Mutating a minibinder against a bacterial SCP2 domain-containing protein

Target, the SCP2 domain-containing protein: MSMAETCEESLKEMHKSFKSEIAGNLNATYLFDVSGPGGGKWTLSINDGKCELKEGVQGTSSVTISISSQDWLAIHKGKLNSQMAFMMGKLRVAGDMGLAMKLQSMFPGPA

Starting binder: SDEEERLLERLLEKLGLDPVENVRRFIRYMRENGDEEERAEGAELVFPVLRRYAEERGDAEALAILEAAERAHRRRAAQ

Predicted structure:
Amino acid sequence: MSMAETCEESLKEMHKSFKSEIAGNLNATYLFDVSGPGGGKWTLSINDGKCELKEGVQGTSSVTISISSQDWLAIHKGKLNSQMAFMMGKLRVAGDMGLAMKLQSMFPGPA
Amino acid sequence: SDEEERLLERLLEKLGLDPVENVRRFIRYMRENGDEEERAEGAELVFPVLRRYAEERGDAEALAILEAAERAHRRRAAQ
């Protein structure tokens, strides 16, 4: 179970879980747009098996993930299924859907 | 099954655009990228979401189509 209590902590935990072997030679930039208390914007860049997380918008993203801080933490803690959150409109994806779906395999999380 | 897929297509068409566009995107992704087991598991995630949308609209015909799709799914799973 994740010990993260803030979105920043949860994103840093996600970053640490990166599975470079799953990413392979993927080059993609994810913008996480988290609304509500403790929210903000973070950019996750994946290039040639390496992953970098930075606060703020960093250039142009391949895909934007928009979600409330409450829902993000619920997904990170395993209390909300991310695919159901997507279908219910709680997690919104703009851009490449395949890249969004690949996040789960590249970042299996603390669970 | 062809019957389940046909009923789901009718249901999505009846419910229209937003909020169901993400459901349509999810089903398309699973069809194009999932194996048989993954598609079946994905369908089980889809049913409660579509039920919520149909119930929010008070659309009895949509609920009937959903229930028929759920029955078709259960018949396939029992084989």

All structures and binding effects here are computed estimates that only experiments could confirm.

1. What does Tyr53Trp, in the binder's third helix, do to the starting design? Prediction: Binding is weaker. Tyr53 donates a hydrogen bond to the backbone of target Met87, whereas tryptophan only grazes that residue. The larger ring has no hydroxyl, and losing the bond without gaining packing may explain the cost. The starting design remains the current lead.

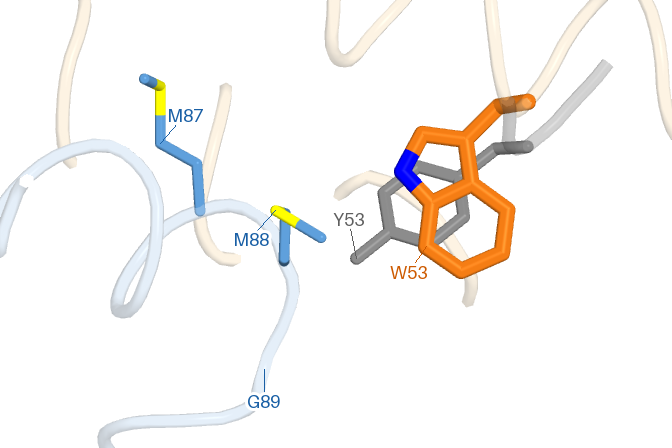
Tyr53Trp beside target Met87, Met88 and Gly89, with the old side chain gray, the new one orange and target residues blue. In every panel, a dashed line is a polar contact in that particular model; the text follows the consensus of the predictions, so the two can differ.

2. How does Val23Ile, in the binder's second helix, compare with the current lead? Prediction: It is expected to reduce affinity. Valine and isoleucine both rest against target Met87, and both are branched hydrocarbons suited to a methionine neighbor. The contacts do not explain the difference, and the mutant is set aside.

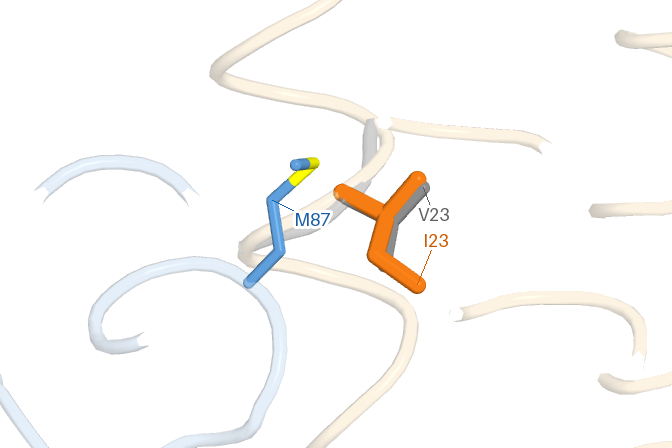
Val23Ile beside target Met87.

3. What about Val23Leu at the same position? Prediction: This mutation is predicted to be severely damaging. Valine meets target Met87, but the leucine mutant cannot be placed reliably on the target. Leucine branches one carbon farther from the backbone than valine or isoleucine, so shape may matter here as well as hydrophobicity. Val23 stays.

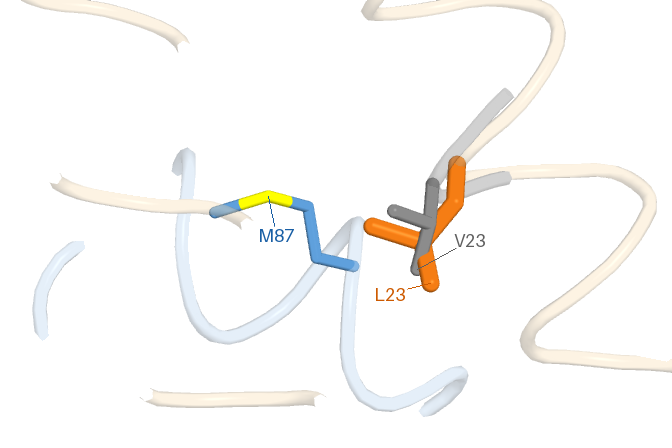
Val23Leu beside target Met87.

4. How does the binder fare with Arg25Ile/Tyr53Ser, in its second and third helices? Prediction: Predicted binding is weaker. Arg25 lies against target Phe86 and hydrogen-bonds to the backbone of Val93, in a target strand. Isoleucine keeps Phe86 and reaches Met97, but its side chain cannot form hydrogen bonds. Ser53 loses tyrosine's bond to the target Met87 backbone and makes no lasting contact. Either mutation could be responsible, and neither is kept.

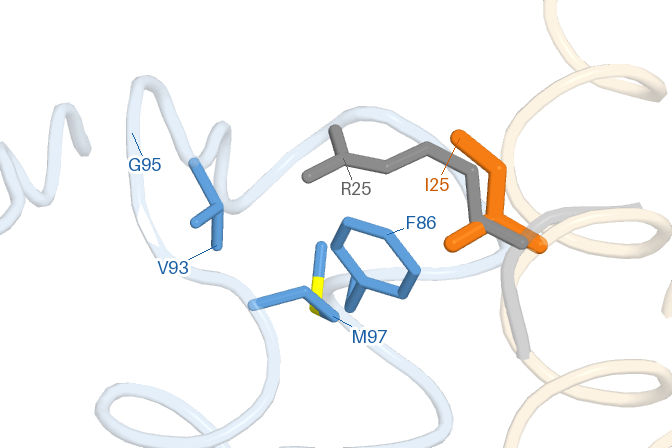
Arg25Ile near target Phe86, Val93, Gly95 and Met97.

5. What follows from Phe26Leu/Tyr29Ile, both in the binder's second helix? Prediction: The pair is expected to reduce affinity sharply. In the current lead, Phe26 nestles among target Gln83, Phe86, Met87 and Met101, while Tyr29 covers Met97, Gly98 and Met101. The mutant has no dependable bound arrangement. Flat rings pair well with methionine, and smaller branched chains may cover this surface poorly, though the two effects cannot be separated here. Both rings stay.

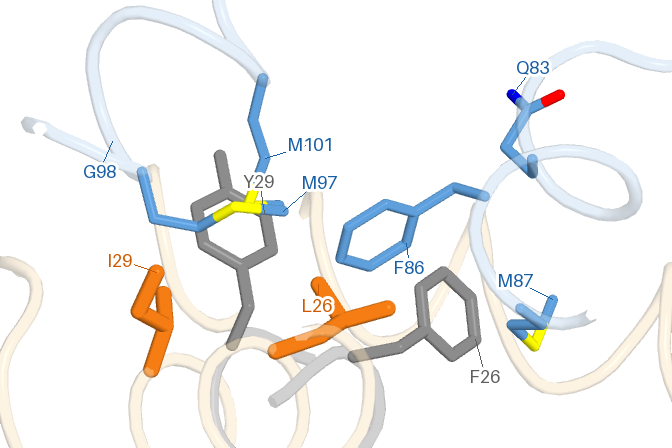
Phe26Leu/Tyr29Ile near target Gln83, Phe86, Met87, Met97, Gly98 and Met101.

6. What is the effect of Arg25Ile/Val49Trp, in the binder's second and third helices? Prediction: Binding is far weaker. Arg25 normally engages target Phe86 and Val93, and Val49 sits against Met87 and Met88, but this mutant's position on the target is uncertain. Tryptophan may be too bulky for the space valine fills, although the loss of arginine could also contribute. The current lead is unchanged.

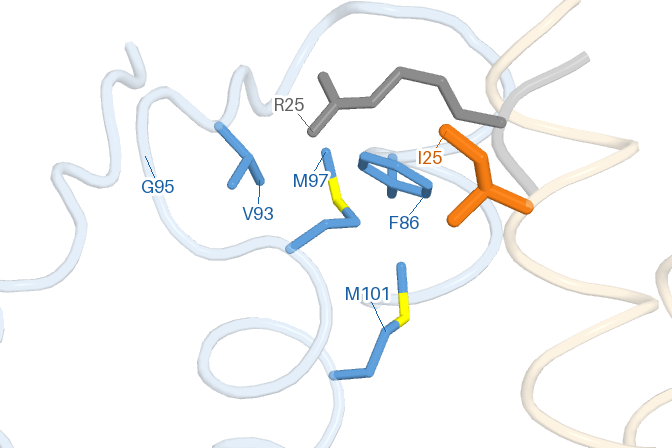
Arg25Ile near target Phe86, Val93, Gly95, Met97 and Met101.

7. Does Phe26Tyr, which adds a hydroxyl to this binder ring, change affinity? Prediction: It is predicted to be tolerated, with little change. Tyrosine touches the same target residues as phenylalanine: Gln83, Phe86, Met87 and Met101. The ring apparently does the work, and the hydroxyl finds no hydrogen-bond partner on the target. Phe26 is retained.

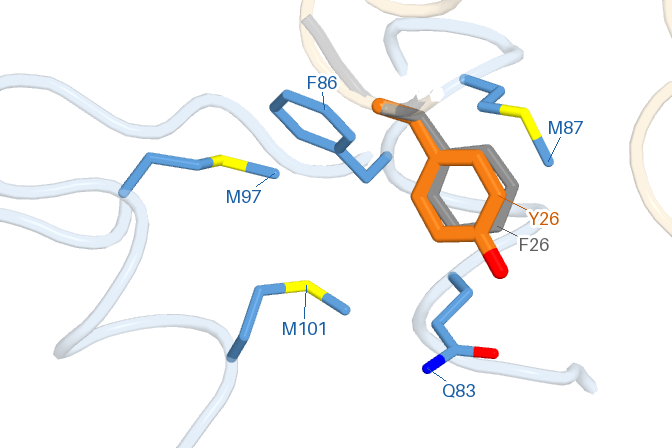
Phe26Tyr among target Gln83, Phe86, Met87, Met97 and Met101.

8. How does Pro48Glu, in the binder's third helix, affect binding? Prediction: It is expected to enhance affinity. Proline only brushes target Met84, whereas glutamate settles against it. The methylene groups of a longer side chain can cover a methionine, and replacing proline also restores a backbone NH that may steady the helix. Either could account for the gain. This mutant becomes the current lead.

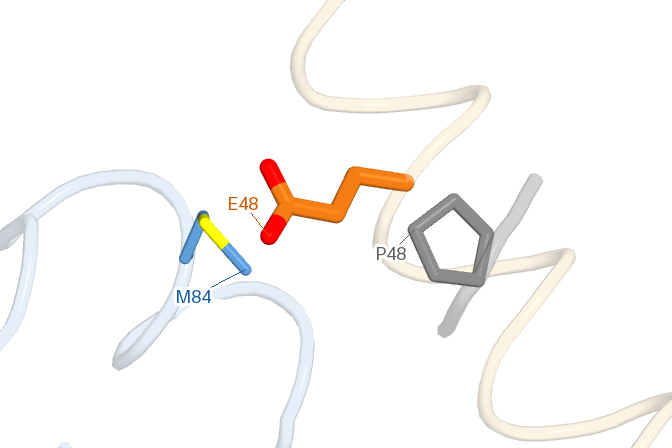
Pro48Glu beside target Met84.

9. What happens with Asn22Asp/Leu45Glu, in the binder's second and third helices? Prediction: The combination is predicted to be highly damaging. Asn22 hydrogen-bonds to the backbone of target Phe86 and touches Phe86 and Met87, while Leu45 lies against Gln83 and Met84. No trustworthy complex emerges for the mutant. Aspartate lacks asparagine's amide donor, and both mutations bring negative charge to a largely nonpolar surface, so either may be at fault. Neither is carried forward.

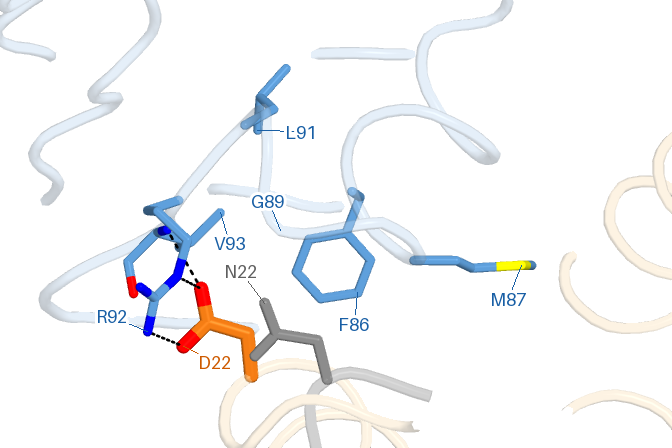
Asn22Asp near target Phe86, Met87, Gly89, Leu91, Arg92 and Val93.

10. What does the charge reversal Glu41Arg, in the binder's third helix, do? Prediction: Binding is about the same. Neither side chain makes a persistent contact with the target, which probably explains why the sign of the charge matters so little. The current lead keeps Glu41.

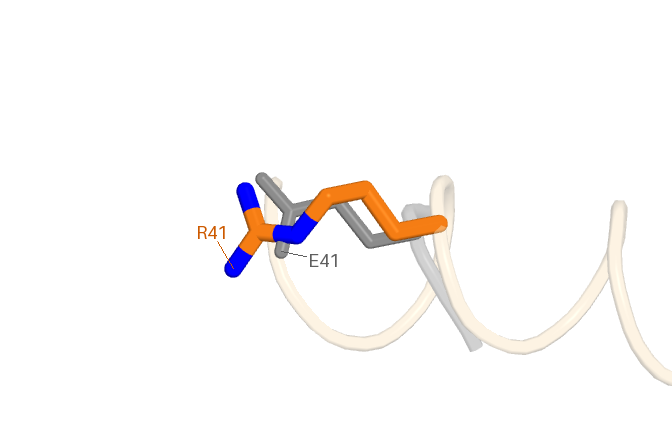
Glu41Arg, with no target residue close enough to be drawn.

11. How does Val23Ile fare in a binder that now carries Glu48? Prediction: Predicted binding is stronger. Isoleucine rests against target Met87 as valine does, but other contacts shift. Binder Pro19, in a loop, gains contact with target Met88, while binder Asn22 loses its contact with Met87 and Tyr53 loses its hydrogen bond to that residue's backbone. The same mutation was unfavorable alongside Pro48, so its value seems to depend on the background, perhaps through a small change in how the helices sit. This mutant is the new current lead.

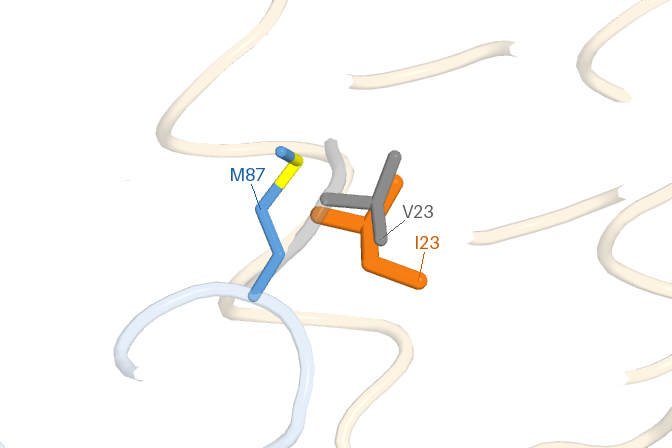
Val23Ile beside target Met87, in the binder carrying Glu48.

12. What comes of reversing a charge in the binder's third helix with Glu48Arg? Prediction: Affinity is expected to stay roughly level. Arginine lies against target Met84 just as glutamate does, and binder Arg52 picks up a contact with Met88 without evident benefit. Since opposite charges perform alike, position 48 probably benefits from side-chain length or the absence of proline. Glu48 stays.

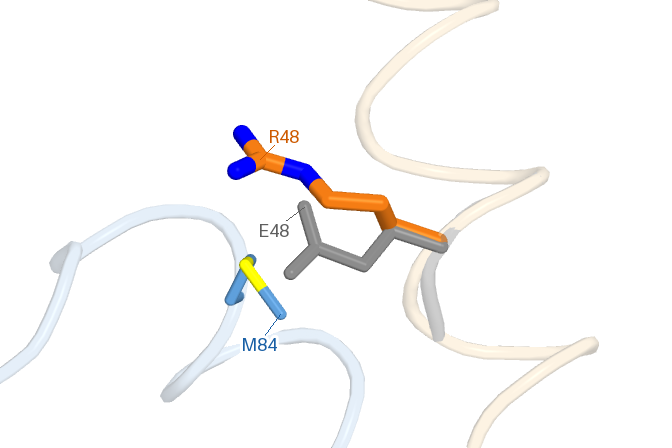
Glu48Arg beside target Met84.

13. What does the binder mutation Phe26Leu do on its own? Prediction: Binding is much weaker. In the current lead, Phe26 touches target Gln83, Phe86 and Met87. Leucine keeps Phe86 and Met87, loses Gln83 and gains Met101. Reaching similar neighbors is evidently not enough, and the broad face shared by phenylalanine and tyrosine probably fits them better. The mutant is dropped.

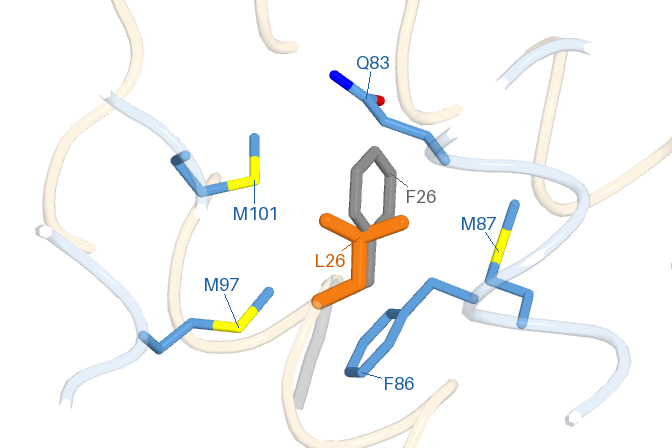
Phe26Leu among target Gln83, Phe86, Met87, Met97 and Met101.

14. How does Ile23Thr/Phe26Ala, in the binder's second helix, compare? Prediction: These mutations are expected to reduce affinity greatly. Ile23 and Phe26 both meet target Met87, with Phe26 also touching Gln83 and Phe86, but the mutant cannot be docked with any certainty. Threonine brings a hydroxyl to a nonpolar contact, and alanine removes the ring. Given the result for leucine, losing the ring may suffice, so threonine's share is unknown. Neither is kept.

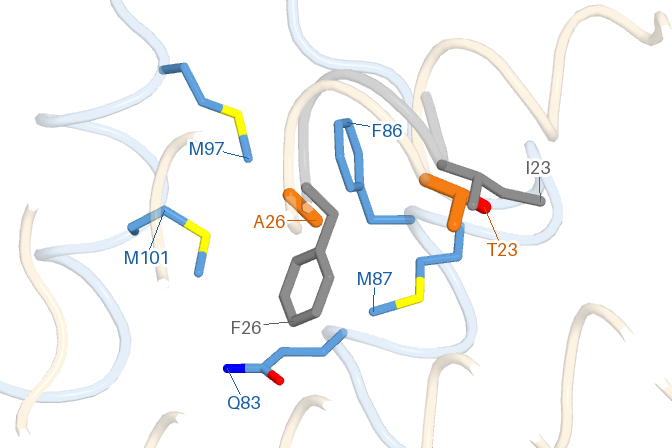
Ile23Thr/Phe26Ala near target Gln83, Phe86, Met87, Met97 and Met101.

15. What is the outcome of Phe26Val in the binder? Prediction: It is predicted to be very damaging. Valine still touches target Phe86 and Met87 but loses Gln83. In addition, binder Arg25 loses its hydrogen bond to the target Val93 backbone, and binder Tyr29 loses contact with Met97. This suggests that the ring at position 26 also helps seat its neighbors along the helix. Phe26 remains.

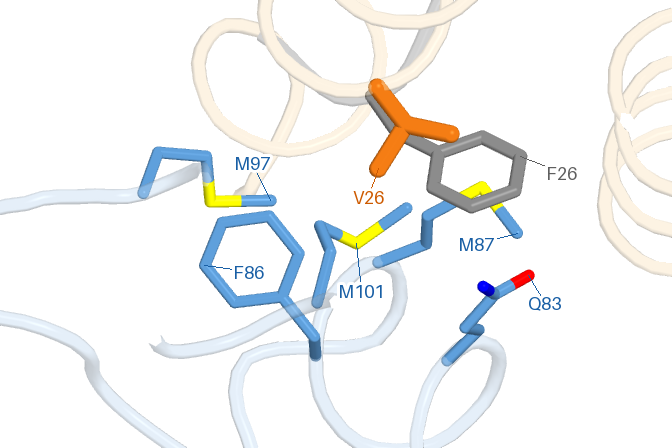
Phe26Val among target Gln83, Phe86, Met87, Met97 and Met101.

16. How does Asn22Val, in the binder's second helix, affect the complex? Prediction: Predicted binding is far weaker. Asn22 lies against target Phe86 and hydrogen-bonds to its backbone, whereas the valine mutant yields no reliable binding mode. Like aspartate, valine has no side-chain donor to offer a backbone carbonyl, which points to the amide as the important feature. The current lead keeps Asn22.

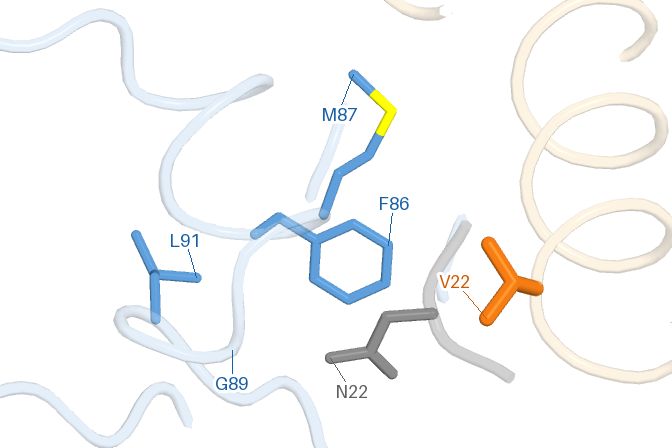
Asn22Val, laid onto the earlier design's pose, near target Phe86, Met87, Gly89 and Leu91.

17. What do the mutations Asp2Ser/Val20Ala, in the binder's N-terminal loop and second helix, do together? Prediction: They are predicted to be advantageous. Neither position holds a lasting contact with the target before or after, so the contacts do not explain the gain. Alanine favors helices more than valine does and might steady the binder, but neither mutation is tested alone. Both enter the current lead.

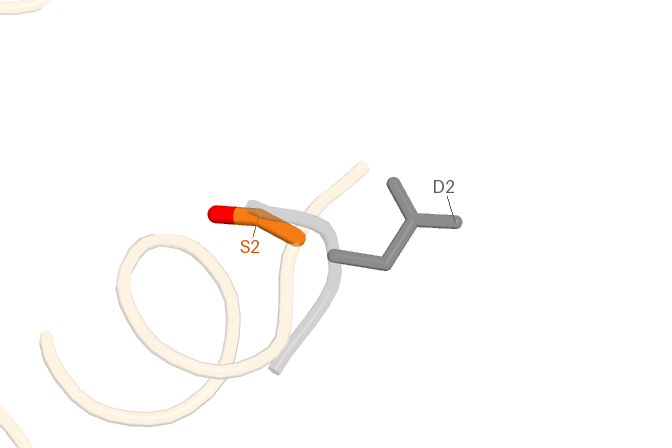
Asp2Ser, with no target residue close enough to be drawn.

18. What results from removing two binder hydroxyls with Tyr29Phe/Tyr53Phe? Prediction: Affinity is expected to be essentially unchanged. Phe29 covers target Met97, Gly98 and Met101 as tyrosine does. Tyr53, which by now has lost its hydrogen bond, only skims target Met88, and Phe53 rests more fully against it. Neither hydroxyl appears necessary in this background, though offsetting effects are possible. Both tyrosines stay.

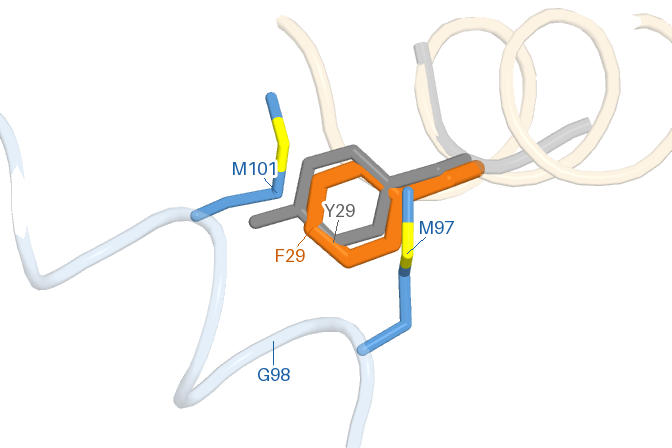
Tyr29Phe near target Met97, Gly98 and Met101.

The best design overall carries Asp2Ser/Val20Ala/Val23Ile/Pro48Glu. Its predicted binding is much stronger than that of the starting design, and its interface is modelled with confidence.

Final binder: SSEEERLLERLLEKLGLDPAENIRRFIRYMRENGDEEERAEGAELVFEVLRRYAEERGDAEALAILEAAERAHRRRAAQ

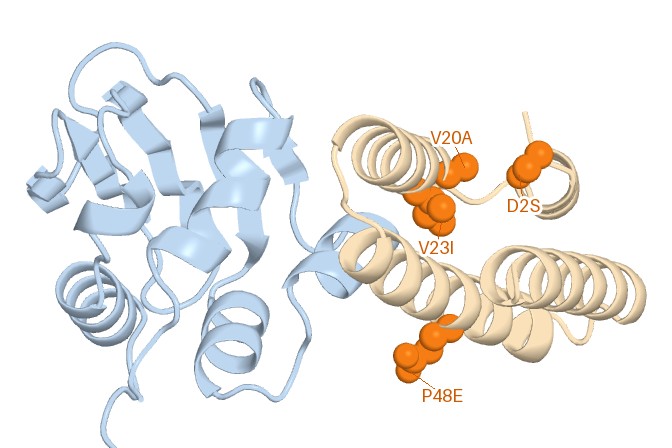
The whole final complex, with the target pale blue, the binder pale orange and side chains that differ from the start as orange spheres.

The predictions favor a binder that covers the target's methionine-rich helical surface with well-fitted nonpolar groups and hydrogen-bonds to the nearby backbone. On the binder's second helix, position 26 needs an aromatic ring, phenylalanine or tyrosine, against target Gln83, Phe86 and Met87. Asparagine is favored at 22 for its bond to the Phe86 backbone. Arg25 supplies a bond to the Val93 backbone, and a ring at 29 covers Met97, Gly98 and Met101, though neither position is varied alone. Position 23 suits a beta-branched hydrocarbon against Met87, with isoleucine preferred in the Glu48 background and valine in the original one.

On the third helix, binder Leu45 meets target Asn81, Gln83 and Met84, Val46 meets Met87, and Val49 meets Met84, Met87 and Met88, which binder Pro19 also touches. At 48, a long side chain of either charge against Met84 is favored over proline. The predictions argue against aliphatic residues at 26, leucine at 23, valine at 22 and, in the starting design, tryptophan at 53. Acidic residues at 22 and 45 and tryptophan at 49 also warrant caution, although that evidence comes only from double mutants.